The binder covers a patch of strands and loops, edged by helices, on an ImmA/IrrE family metallo-endopeptidase from Rothia. The patch mixes aromatic side chains, exposed backbone and acidic groups. Nothing here comes from a binding experiment: every structure and every effect is a computed prediction.

Target sequence: MLFEHTFDLPVPIPPHIEIHPTHLTHAAAYTDGIKCIWIDRTLTRIEARCAITHELMHIARGDTCATSKRERRARRATALALLPRIPHGIKDMPLQTVADEHNVTPAVLTDRILIERGEL

Starting binder, 82 residues: SAEEELERLIERLHRAIVRFFDTKTRLEKNPGDERLRRRLERAKRRALRLYRRVAARAREMGLNPDEELKKHRIPAKEVLES

At the start, the binder's first helix lies across target L24, Y30, D32, W38 and C65. Its third helix meets target T67 and S68, and the following loop pairs R73 with target E55 and E71. Its fourth helix reaches the target loop around H26. Mutations are always in the binder, and each candidate is compared with the parent, the best design so far.

Does H72Y with P75L weaken binding?

Prediction: No, it strengthens it. At the end of the third helix, H72 touches target T67 and S68, whereas Y72 rests on target A66 and hydrogen-bonds to its backbone. In the next loop, leucine keeps proline's contact with target Y30. The pose shifts, bringing binder H14 onto target D32 but breaking the salt bridge from binder R73 to target E55. Either mutation could be responsible, and both enter the parent.

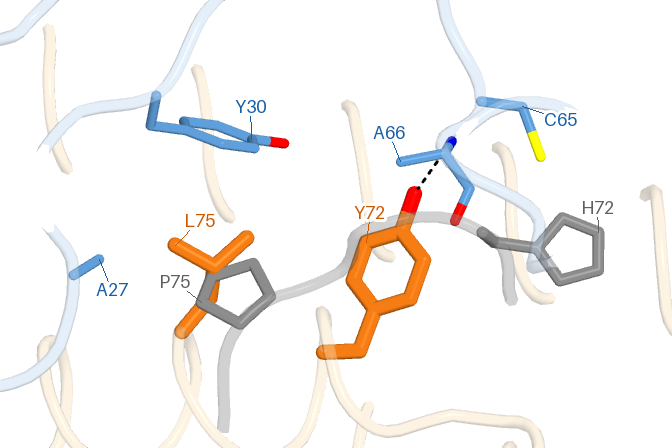
H72Y and P75L near target A27, Y30, C65 and A66, with the old binder laid onto the new pose, old side chains gray, new ones orange and target residues blue. Here and below, any dashes link polar atoms that lie close in one sampled model; the description keeps to bonds found in a majority of the models.

Quick question: does K71Y with E78D make the binder bind the target better?

Prediction: No, it binds worse. K71, in the third helix, forms a salt bridge with target E71; tyrosine gives this up and lies against target Y30 and A66. In the fourth helix, D78 preserves glutamate's hydrogen bonds to the backbone of target T25, H26 and A27. The lost charge pair is therefore the likelier cost.

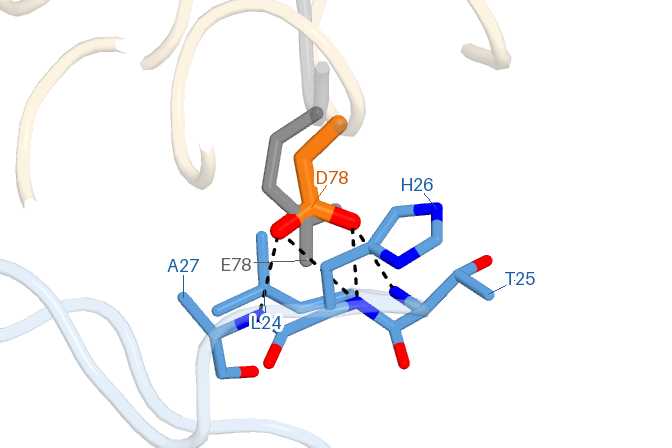
E78D beside target L24, T25, H26 and A27.

I'd welcome your opinion: does Y72N with E78H push affinity up or down?

Prediction: Down, a long way. N72 leaves target A66 for the backbone of S68. H78 bonds to target H23 and T25 but loses the backbone of H26 and A27, and the pose moves. A carboxylate can accept hydrogen bonds from successive backbone NH groups, which histidine probably cannot imitate.

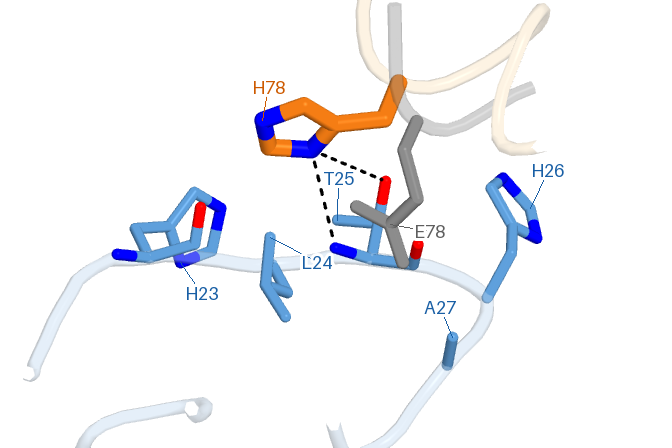
E78H beside the target loop from H23 to A27.

Does H14Y with E67V improve binding, or is it a liability?

Prediction: It's a serious liability, though no reliable pose emerges to show why. In the parent, H14 of the first helix hydrogen-bonds to target Y30 and the backbone of D32 and T64, while E67 of the third only grazes target S68. Tyrosine may be too long for histidine's polar niche.

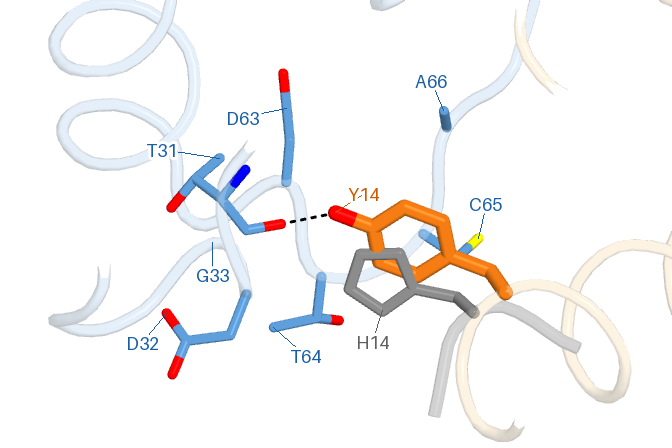
H14Y near target T31, D32, T64, C65 and A66.

True or false: E67A with E78Q makes this a weaker binder.

Prediction: True, much weaker. A67 has no lasting contact, but glutamate had little there to lose. Q78 still bonds to the backbone of target T25 and H26, adding H23 and dropping A27. Since glutamine is nearly glutamate's shape, the missing charge is a plausible cause.

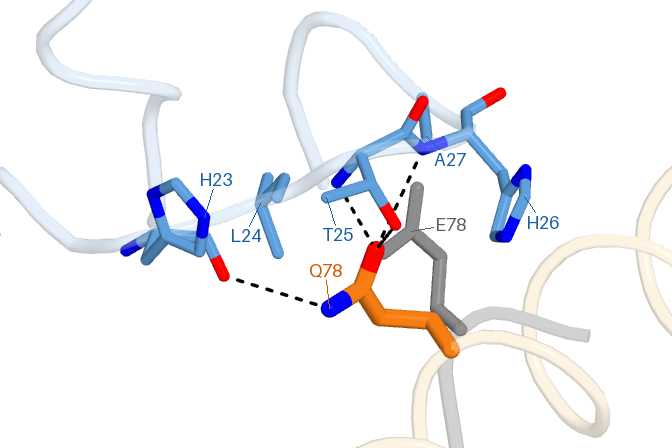
E78Q beside the target loop from H23 to A27.

Does E11T with H14I weaken binding?

Prediction: Yes, severely. In the parent's first helix, E11 rests on target C65, a turn away from H14. The candidate's placement is too uncertain to read, but isoleucine cannot make histidine's side-chain hydrogen bonds, and both new residues are beta-branched, which tends to suit helices less well.

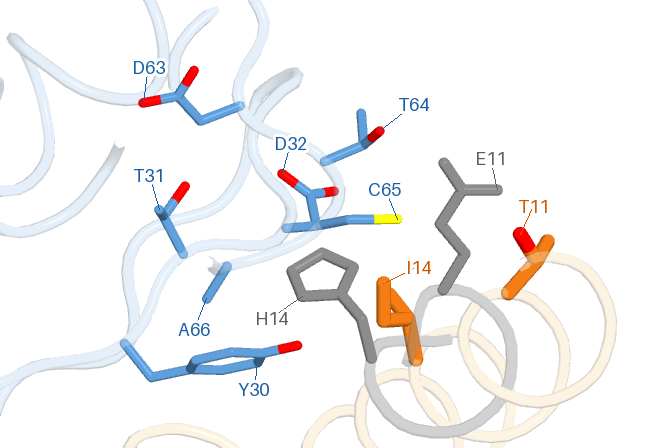
E11T and H14I near target Y30, D32, T64, C65 and A66.

Does F21Y with L75Y make the binder hold the target better?

Prediction: No, it binds worse. In the first helix, Y21 touches target L24, Y30 and W38 just as phenylalanine does. Y75 moves its side chain from target Y30 to H26 and A27, while its backbone bonds to Y30. The pose shifts and binder H14 loses its hydrogen bonds to target Y30 and D32, so the harm may be indirect.

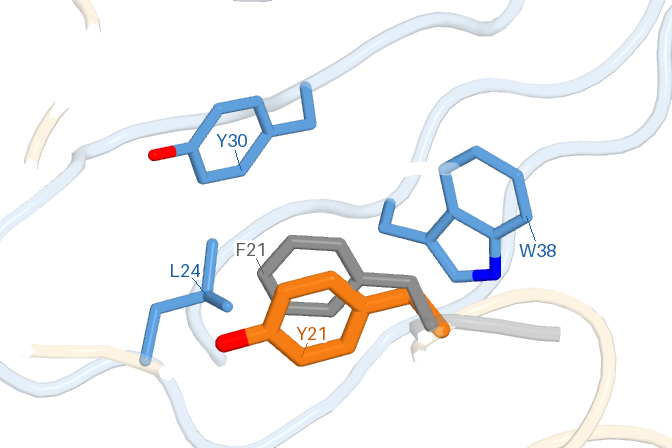
F21Y among target L24, Y30 and W38.

Which way does V18I with E68V push affinity, up or down?

Prediction: Down. V18, in the first helix, sits on target D32, and the larger isoleucine also reaches Y30 and W38. In the third helix, V68 loses glutamate's faint touch on target S68. Binder H14 comes away from target D32 as the pose changes, but the contacts offer no clear explanation.

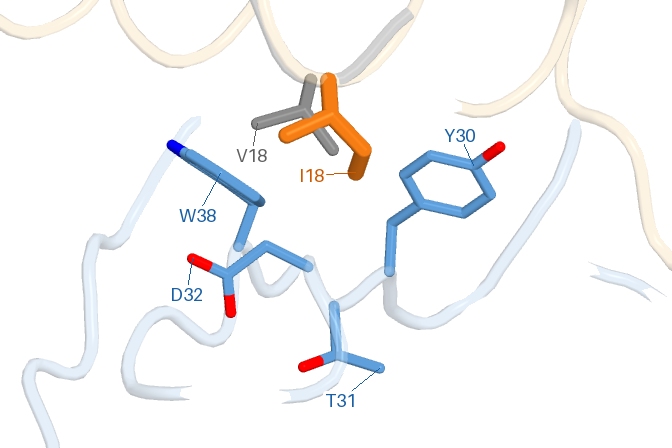
V18I beside target Y30, T31, D32 and W38.

Is K24A with K71S an improvement or a liability?

Prediction: A liability. Alanine removes the hydrogen bond from K24, in the first helix, to the backbone of target H23. Serine hardly reaches target A66 and E71, so the salt bridge goes too. Both lysines seem useful for their reach, though their shares cannot be separated.

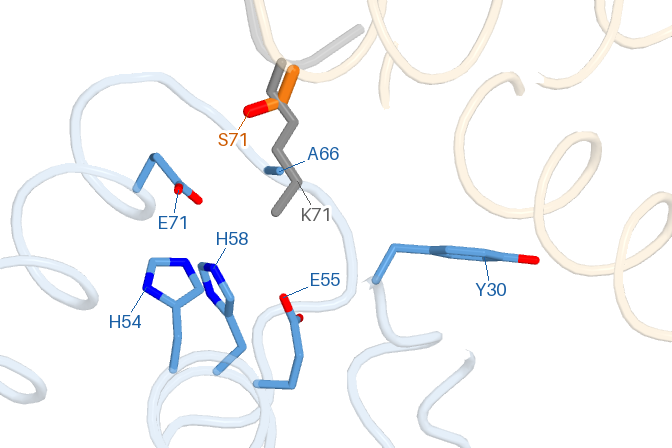
K71S near target Y30, H54, E55, A66 and E71.

True or false: F21W with K77H leaves the binder weaker.

Prediction: True, and by a wide margin. W21 keeps target L24 and W38 but loses Y30, and the binder shifts. In the fourth helix, H77 touches target H26 as lysine does. That points toward tryptophan being too bulky for the space phenylalanine fills.

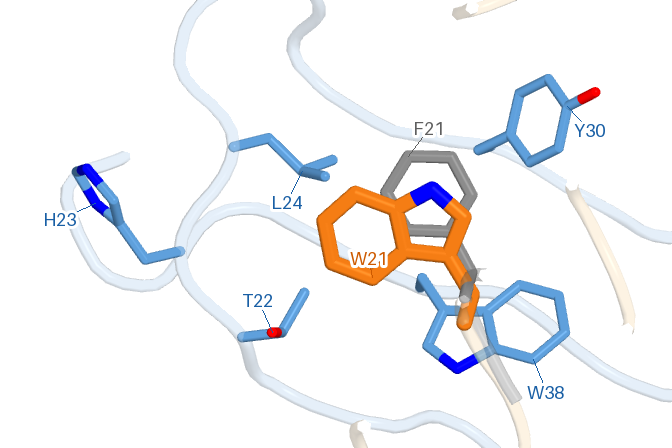
F21W near target T22, H23, L24, Y30 and W38.

Does L75Y with E78Q weaken binding?

Prediction: Yes, greatly. Y75 again moves toward target H26 and A27, and in the altered pose binder H14 again loses its hydrogen bonds to target Y30 and D32. Q78 trades the backbone of target A27 for that of H23. Both ends of the interface are disturbed, so each mutation may contribute.

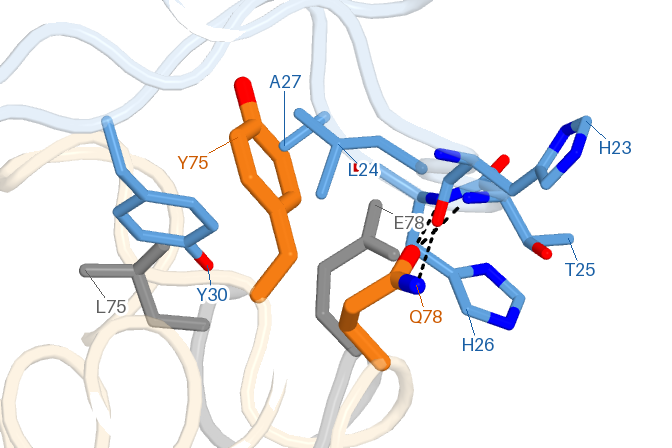
L75Y and E78Q beside target H23 to A27 and Y30.

Quick question: does K71I with E78Q give better binding?

Prediction: No, far worse, and without a trustworthy pose. Isoleucine cannot pair with target E71, and glutamine removes the charge facing the backbone of target T25 to A27. Losing both charged anchors is a reasonable explanation, but only an inference.

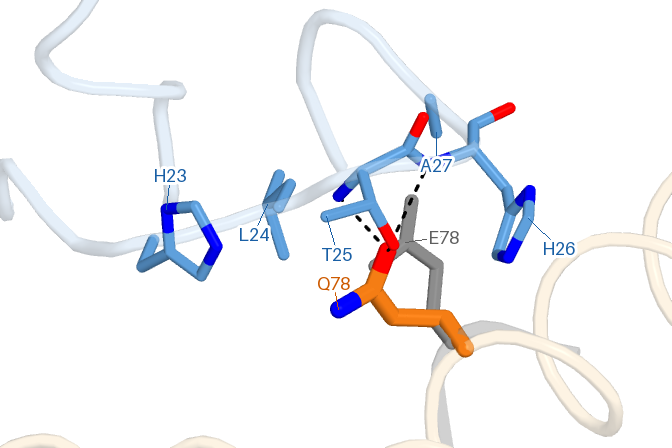
E78Q near the target loop from H23 to A27.

What is your view of E11Q with Y72K: does affinity go up or down?

Prediction: Up. Q11 keeps glutamate's contact with target C65 and adds a hydrogen bond to the backbone of A66, something an amide can do as donor or acceptor. K72 gives up tyrosine's bond to that residue and lies along target A66 and T67. In the shifted pose, binder H14 leaves target D32, while binder R73 regains target E55 and bonds to the backbone of A29. The credit cannot be divided, and both mutations join the parent.

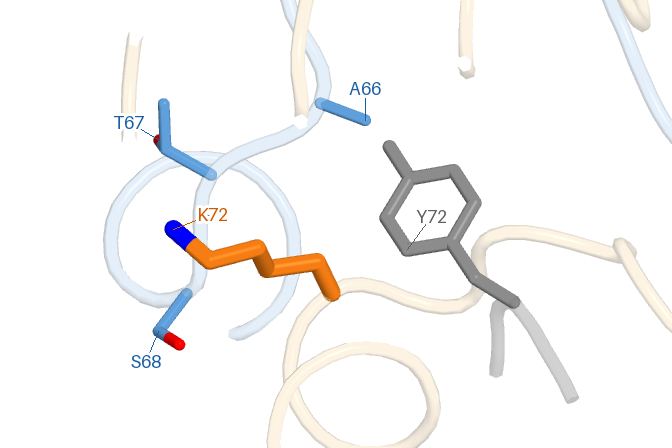
Y72K beside target A66, T67 and S68, with the old binder laid onto the new pose.

Does E7K with L75F improve binding, or is it a liability?

Prediction: Neither; it's about neutral. E7, early in the first helix, only brushes target T67, and lysine finds no regular partner. F75 keeps target A27 and exchanges Y30 for H26, apparently an even trade. The parent stays.

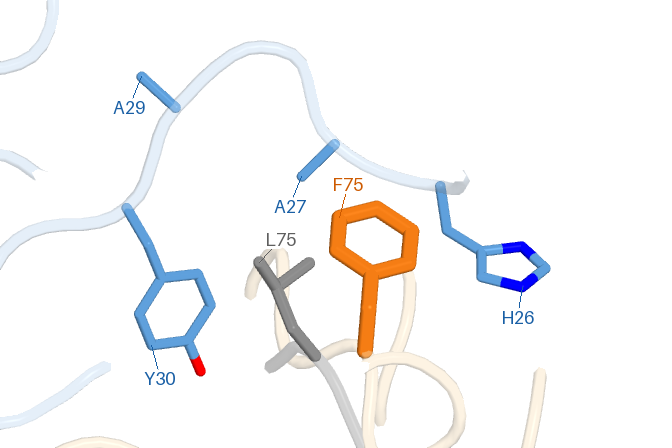
L75F near target H26, A27, A29 and Y30.

True or false: H14F with E78I makes a weaker binder.

Prediction: True, far weaker. F14 still lies against target Y30 and A66 but cannot make histidine's hydrogen bonds to Y30 and T64. I78 still touches target T25 and H26 but no longer bonds to their backbone. Nonpolar contact seems a poor substitute for these polar links.

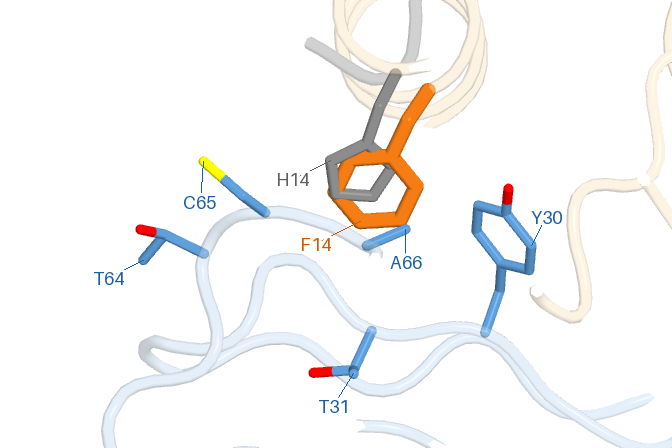
H14F near target Y30, T31, T64, C65 and A66.

Does D22R with E78D weaken binding?

Prediction: No, it strengthens it. D22, in the first helix, scarcely meets target W38. Arginine lies against that ring and forms a salt bridge with target D32, putting a positive charge where a negative one stood. D78 retains glutamate's bonds to the backbone of target T25 and H26. Arginine is the likelier source of the gain, though it is never tested alone. Both mutations are kept.

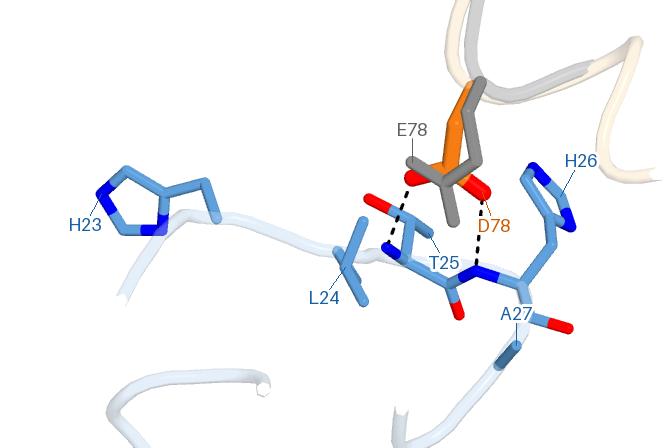
E78D beside the target loop from H23 to A27.

This candidate is the best overall, carrying E11Q, D22R, H72K, P75L and E78D. It is predicted to bind far better than the starting design, with a confidently modelled interface.

Final binder: SAEEELERLIQRLHRAIVRFFRTKTRLEKNPGDERLRRRLERAKRRALRLYRRVAARAREMGLNPDEELKKKRILAKDVLES

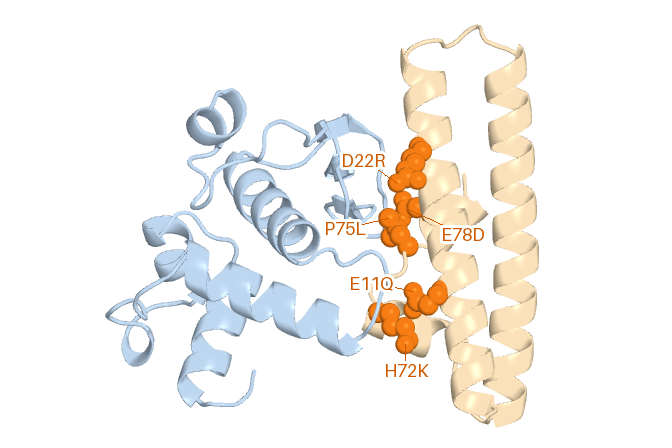
The whole final complex, with the target pale blue, the binder pale orange and side chains that differ from the start as orange spheres.

So what does this target want? Because mutations come in pairs, the lessons for single positions remain inferences. The predictions favor histidine at binder position 14, bonding to target Y30 and T64, and an acid, glutamate or aspartate, at 78, facing the backbone of target T25 and H26. Between these anchors, they favor a nonpolar center on target Y30 and its neighbors: I17, F21 and leucine at 75, where phenylalanine also seems tolerated. Around it, they favor glutamine at 11 and lysine at 72 against target A66, arginine at 22 for target D32 and W38, and the original R73 for target E55 and E71.

The predictions argue against aromatic or aliphatic replacements for H14, an uncharged residue at 78, a larger side chain at 21 and tyrosine at 75. They also discourage replacing K71, although its salt bridge is absent from the final model.